The target was a THAP-type domain-containing protein from Diabrotica, and the sequence used may represent just one domain of it.

Target sequence: MVRYCVVCKKSSYLHPELSFHLFPVKNQLLFDMWLSVFGLNKEHISKNATVCSEHFKKHDLIIQPSGRVILRKGTVPINIYHKSPEPR

The starting design was a 66-residue minibinder: SKSLEEVWYEVIDLMPQDVYYELLQNGVIGEADENYEEDRKAMVKYLSKKHPKLGKKFAKMFAAAQ

The site on the target combined strand residues, including F20 to L22 and R68 to L71, with neighbouring loops that carried R3, P24 to N27, N48, S66 and K73. The binder met it with three helices and their connecting loops. Nothing here was measured experimentally: all structures and effects on binding were computational predictions. Each variant was compared with its parent, the best design up to that point, and substitutions always refer to the binder.

## Variant 1: Y21F

Introducing Y21F decreased the binder's predicted affinity. Both rings lay against target R3 from helix 2, and binder Y20 picked up a contact with target I70. The contacts did not explain the loss, although the missing hydroxyl suggested that tyrosine's polar tip mattered.

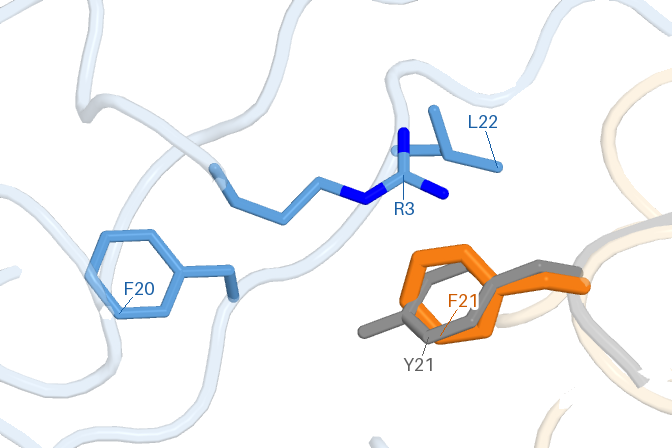
Y21F is shown near target R3, F20 and L22, with the old side chain in gray, the new one in orange and target residues in blue. These views use one predicted model apiece and draw its polar contacts as dashes; some don't hold up in repeat predictions, and the text doesn't count them.

## Variant 2: Y36D

For Y36D, the predicted outcome was essentially no change in affinity. In helix 3, tyrosine had rested against target K73, whereas aspartate found no stable partner. Contacts with target L22, N48 and L71 also lapsed elsewhere. The ring appeared dispensable, but with no gain, the starting design remained the parent.

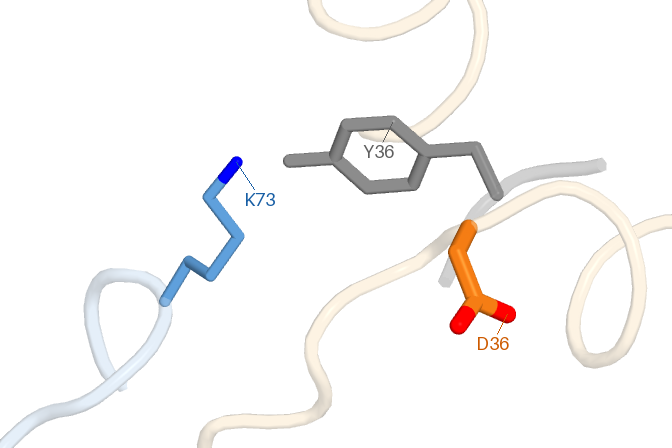
Y36D is shown with target K73.

## Variant 3: G30F

With G30F, modelled binding was much worse. This loop glycine had only grazed target K26. Phenylalanine spread across target P24 to N27, but the salt bridge from binder D39 to target K26 disappeared. The bulky ring may have gained surface contact at the cost of a more useful charge pair.

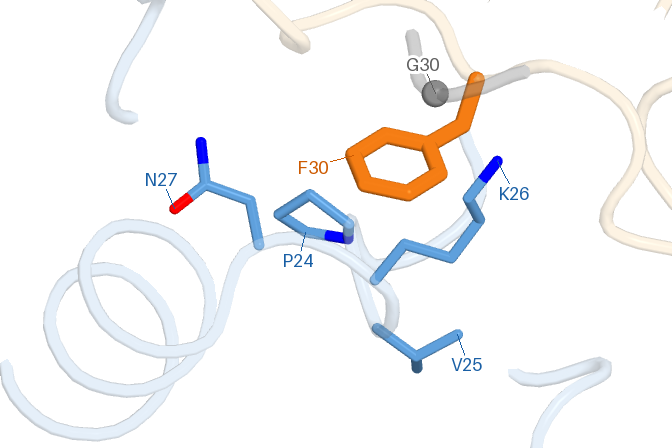
G30F is shown with target P24, V25, K26 and N27.

## Variant 4: Q25L

After Q25L, predicted affinity held roughly steady. Glutamine in helix 2 had hydrogen-bonded to target N48; leucine instead nestled against target L22 and N48. Nonpolar packing may have compensated for the lost bond, and the parent was kept.

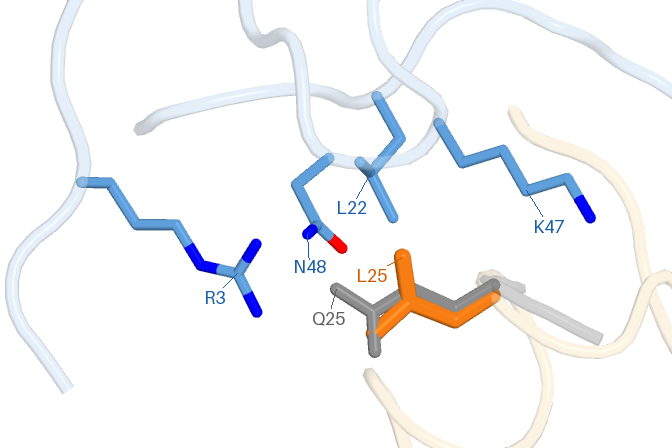
Q25L is shown with target R3, L22, K47 and N48.

## Variant 5: V28W

Introducing V28W greatly decreased predicted affinity. The loop valine had hydrogen-bonded to target K26 through its backbone, but the variant could not be placed reliably on the target. Tryptophan was perhaps too large for that loop arrangement.

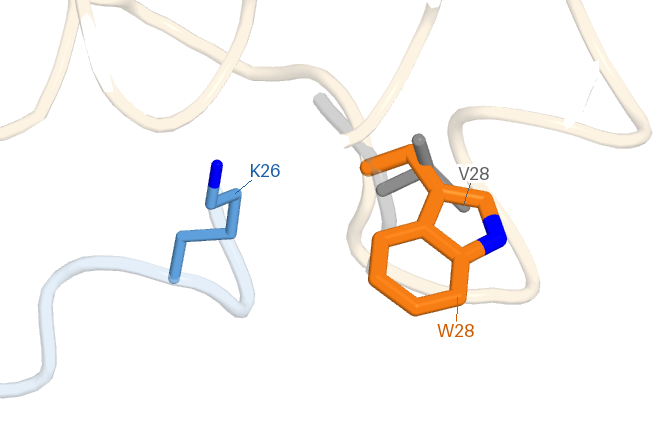
V28W is overlaid on the parent's pose beside target K26.

## Variant 6: Q17Y/D33L

For Q17Y/D33L, the prediction was a loss of affinity. In helix 2, tyrosine lay against target R68 where glutamine had made a hydrogen bond. In the loop, leucine leaned on target N27, which aspartate had only brushed. Losing the hydrogen bond was a plausible cost, though the two effects could not be separated.

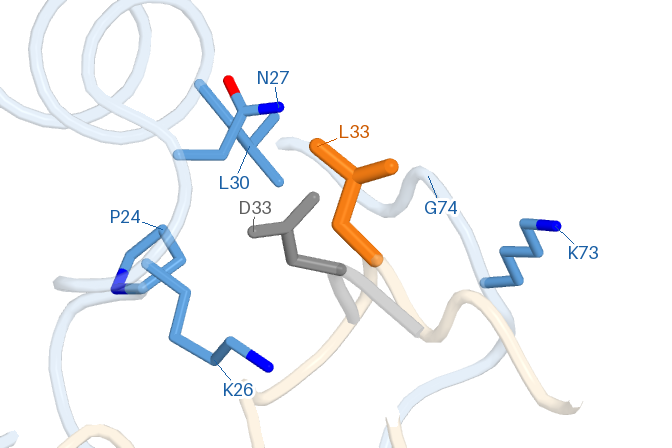
D33L is shown with target P24, K26, N27, L30, K73 and G74.

## Variant 7: A32R

With A32R, computed binding was worse. The loop alanine had sat against target L71 and T75 and shared a backbone-to-backbone hydrogen bond with target G74. Arginine gave up all of these and reached target L30 instead. A long, positive side chain seemed a poor fit where a small one had let the backbones meet.

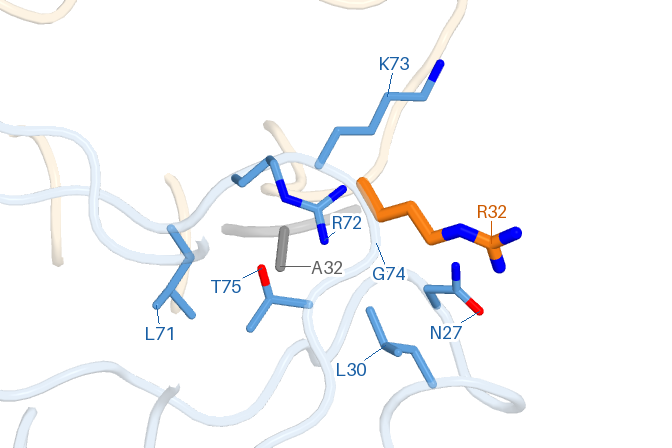
A32R is shown with nearby target residues, including L30, L71, G74 and T75.

## Variant 8: M15F

As a result of M15F, predicted affinity decreased. This residue, in the loop after helix 1, kept its backbone hydrogen bond to target R68, while binder D13 shifted its packing from target P65 to S66. These small changes offered no clear explanation.

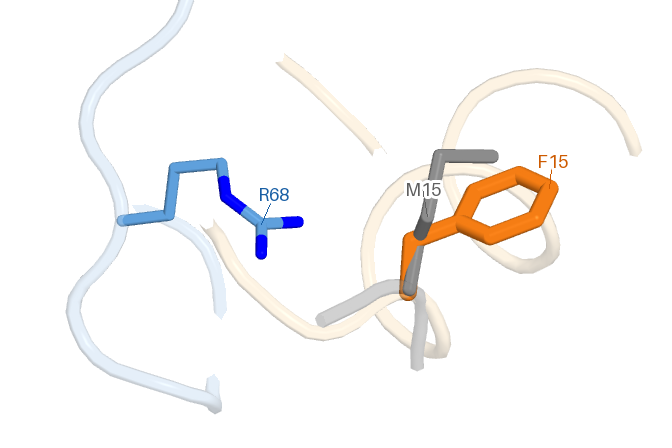
M15F is shown with target R68.

## Variant 9: G30N

Introducing G30N lowered predicted affinity. Unlike glycine, asparagine fitted against target P24 and K26 and hydrogen-bonded to the K26 backbone. The added contacts did not account for the decline; one possibility was that they failed to repay the loss of glycine's backbone freedom.

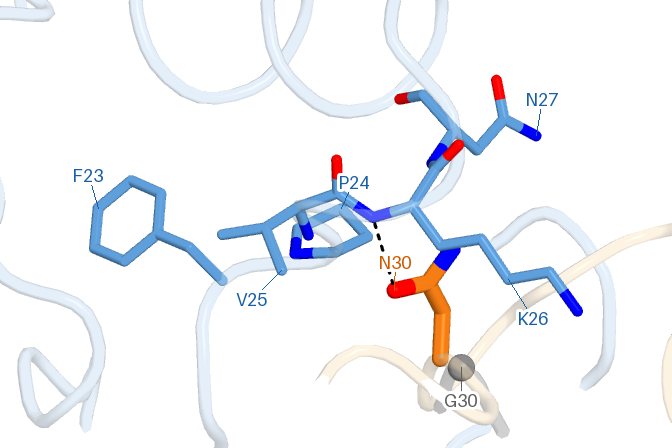
G30N is shown with target F23 through N27.

## Variant 10: E34W/D39L

For E34W/D39L, the predicted outcome was a large loss of affinity. No dependable binding pose emerged. The loop residue E34 had only skimmed target K73, while D39 in helix 3 had formed a salt bridge with target K26. Removing two acids near these lysines was probably costly, although tryptophan's bulk could also have contributed.

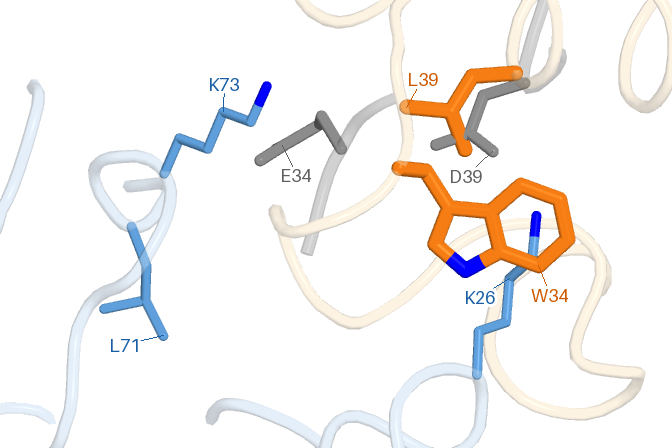
E34W/D39L is overlaid on the parent's pose near target K26, L71 and K73.

## Variant 11: Y20V/D39W

With Y20V/D39W, modelled binding was far worse. Again, the binder's placement was uncertain. Valine replaced a helix 2 ring that had lain against target R68, and tryptophan removed the acid paired with target K26. Both variants lacking D39 fared badly, which pointed toward that salt bridge, but neither tested it alone.

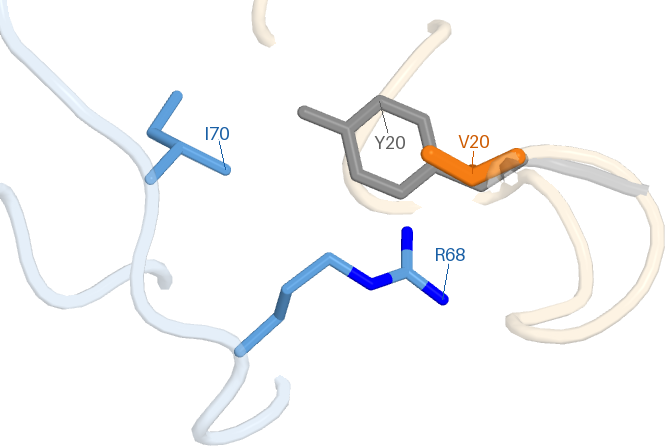
Y20V is overlaid on the parent's pose beside target R68 and I70.

## Variant 12: G30D/E34P

As a result of G30D/E34P, predicted affinity increased greatly. Where glycine had hardly made contact, aspartate settled against target P24 and K26 and hydrogen-bonded to the backbone of target V25 and K26. Proline pressed against target K73, which glutamate had only skimmed. Binder E31 gained contact with target I70, while binder A32 lost its packing with target L71 and T75.

A carboxylate is well suited to accepting hydrogen bonds from backbone NH groups, particularly near a lysine, which may distinguish it from the similarly sized asparagine. Proline may also have stiffened the loop. Neither substitution could be credited alone, and both were carried into the new parent.

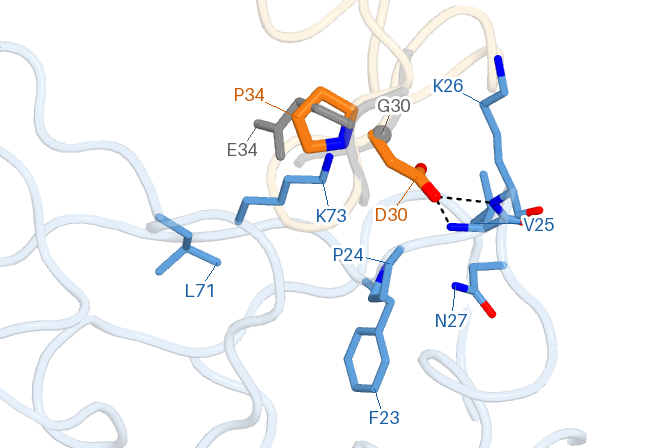
G30D/E34P is shown with nearby target residues, including P24, V25, K26 and K73.

## Variant 13: Q25E

Introducing Q25E increased predicted affinity. In this parent, glutamine touched target L22 and hydrogen-bonded to target N48. Glutamate lost that bond but stayed against both residues and added a salt bridge with target R3. Since the side chains are nearly the same shape and leucine had earlier brought no gain, charge was the likely advantage. E25 joined D30 and P34 in the parent.

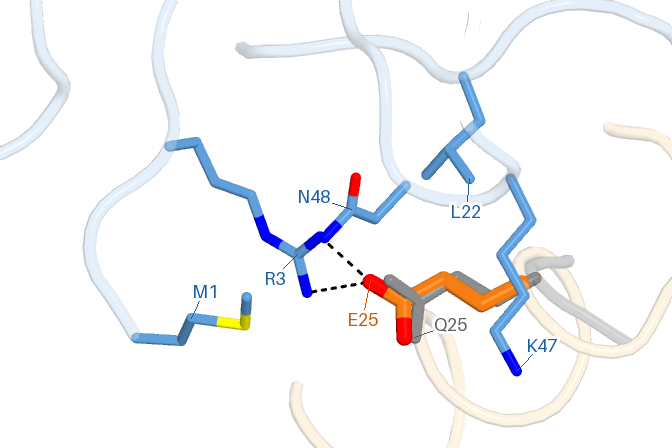
Q25E is shown with target M1, R3, L22, K47 and N48.

## Variant 14: A32K

For A32K, the prediction was a steep loss of affinity. Lysine preserved alanine's backbone bond with target G74, reached target P24, L30, W34 and L71, and hydrogen-bonded to the target L22 backbone. However, binder D30 lost its bond to target V25, and binder P34 lost a backbone bond to target K73. Pushing a charge among nonpolar residues while disturbing the loop probably outweighed the extra contacts.

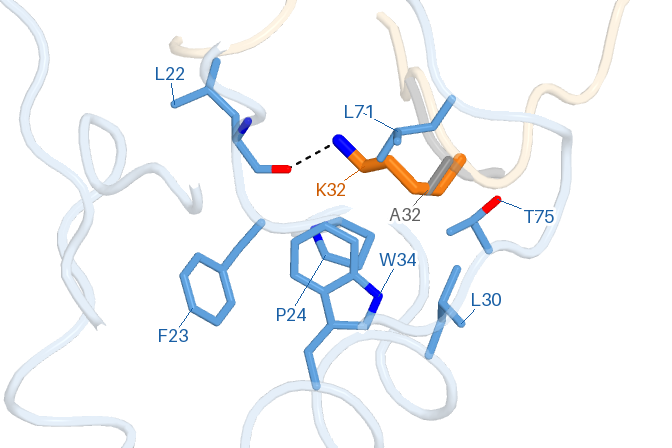
A32K is shown with nearby target residues, including L22, P24, L30, W34 and L71.

## Variant 15: Q17R/E31Q

With Q17R/E31Q, computed binding was much worse. Arginine lost glutamine's hydrogen bond to target R68 and scarcely reached it. In the loop, Q31 kept glutamate's hydrogen bonds to target H21 and the L71 backbone but lost contact with target I70. Both substitutions made the binder more positive against a basic site, so either could have contributed.

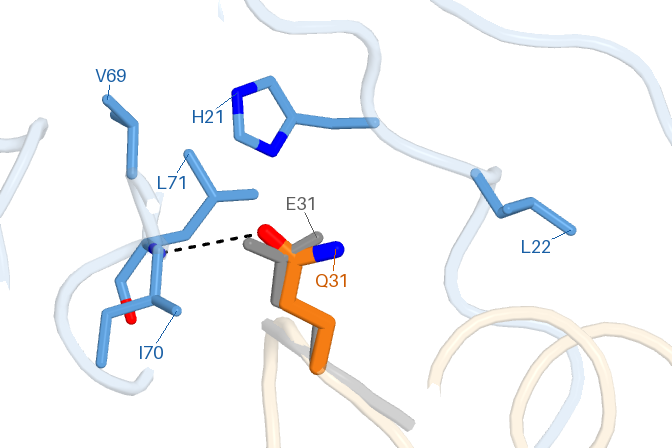
E31Q is shown with target H21, L22, V69, I70 and L71.

## Variant 16: D13V/E25S

As a result of D13V/E25S, predicted affinity fell sharply. In helix 1, D13 had lain along target Q64 to S66, hydrogen-bonding to both the side chain and backbone of S66; valine retained only contact with Q64. Serine at position 25 lost the salt bridge to target R3 and most of the packing. Two polar anchors disappeared together, leaving their separate costs unknown.

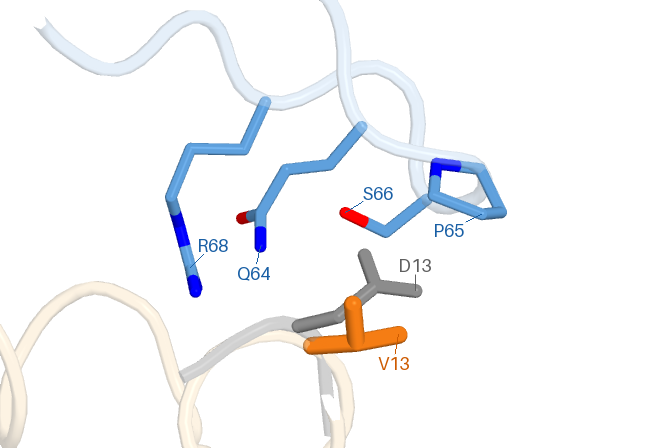
D13V is shown with target Q64, P65, S66 and R68.

## Variant 17: D30Y

Introducing D30Y greatly reduced predicted affinity. Tyrosine still touched target V25 and K26 but lost aspartate's hydrogen bonds to their backbone, and binder V28 lost its own bond to target K26. This single substitution supported a real contribution from D30 and, like phenylalanine earlier, suggested that a ring fitted poorly here.

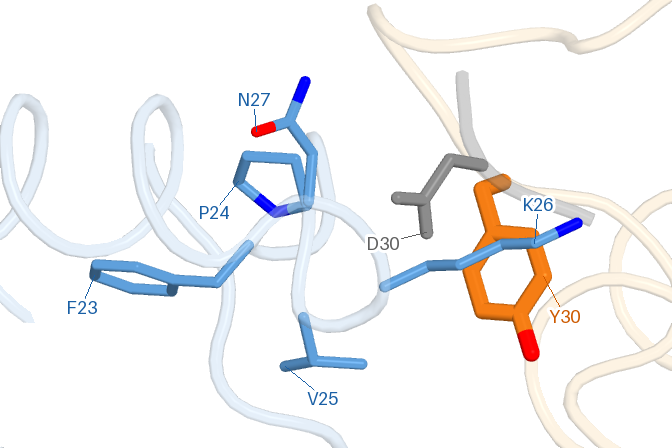
D30Y is shown with target F23 through N27.

## Variant 18: D13Y/E25R

For D13Y/E25R, the predicted outcome was a major loss of affinity. Tyrosine rested on target P65 and S66 without aspartate's hydrogen bonds. Arginine replaced the salt bridge with a positive charge close to target R3. Repulsion and lost hydrogen bonding were both plausible causes.

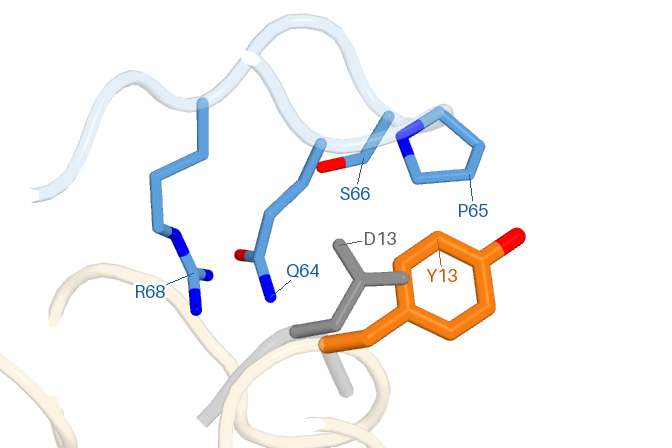
D13Y is shown with target Q64, P65, S66 and R68.

## Variant 19: M15Y/Y21E

With M15Y/Y21E, modelled binding was far worse. Y15 kept the backbone bond to target R68. In this parent, Y21 lay against target R3 and L22 and hydrogen-bonded to the target F20 backbone; glutamate exchanged all this for a salt bridge with R3. That may have been a poor trade, especially with binder E25 already paired there, although a ring at position 15 had also been unfavorable before.

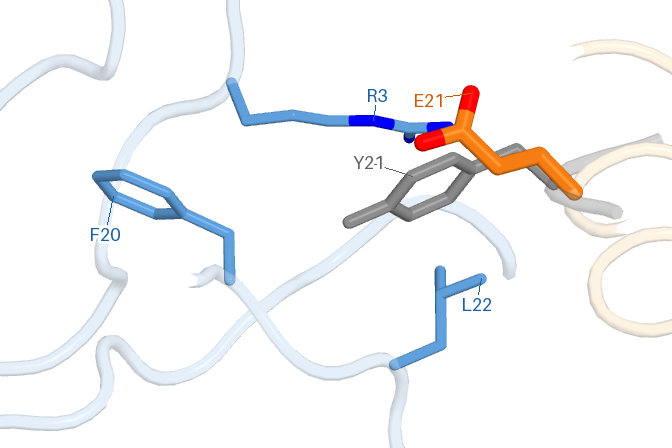
Y21E is shown with target R3, F20 and L22.

## The final design and its target

The best design was variant 13, carrying Q25E/G30D/E34P. It was predicted to bind far better than the starting design, with a confidently modelled interface.

Final sequence: SKSLEEVWYEVIDLMPQDVYYELLENGVIDEADPNYEEDRKAMVKYLSKKHPKLGKKFAKMFAAAQ

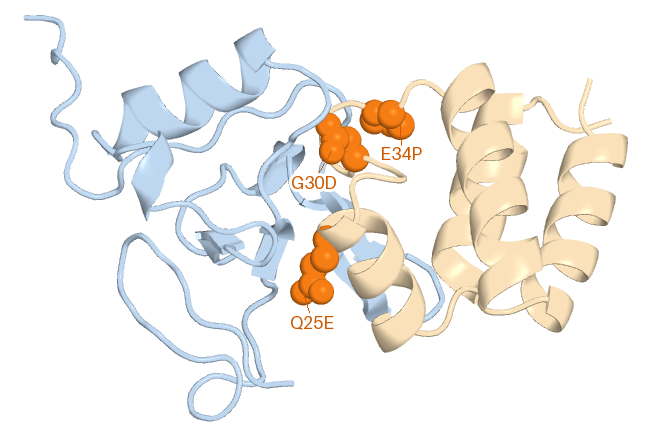
The final complex is shown with the target in pale blue, the binder in pale orange and the side chains that differ from the start as orange spheres.

The predictions favored well-placed acids on the binder: E25 to pair with target R3, and a compact D30 to hydrogen-bond to the backbone of target V25 and K26, introduced together with P34 beside target K73. They also supported keeping D13 at target S66, Q17 and Y20 at target R68, E31 at target H21 and L71, and D39 at target K26, though these were tested only in paired substitutions. Tyrosine was preferred at binder position 21, methionine at 15, and small residues at 28 and 32, where the binder's backbone bonded to the target.

The predictions disfavored aromatic rings at binder positions 15, 28 and 30, long positive side chains at 32, and probably positive charge facing target R3 or R68. Extra contact alone was not enough: this target appeared to prefer matched charges and close backbone hydrogen bonds, made by side chains that left the binder's loop undisturbed.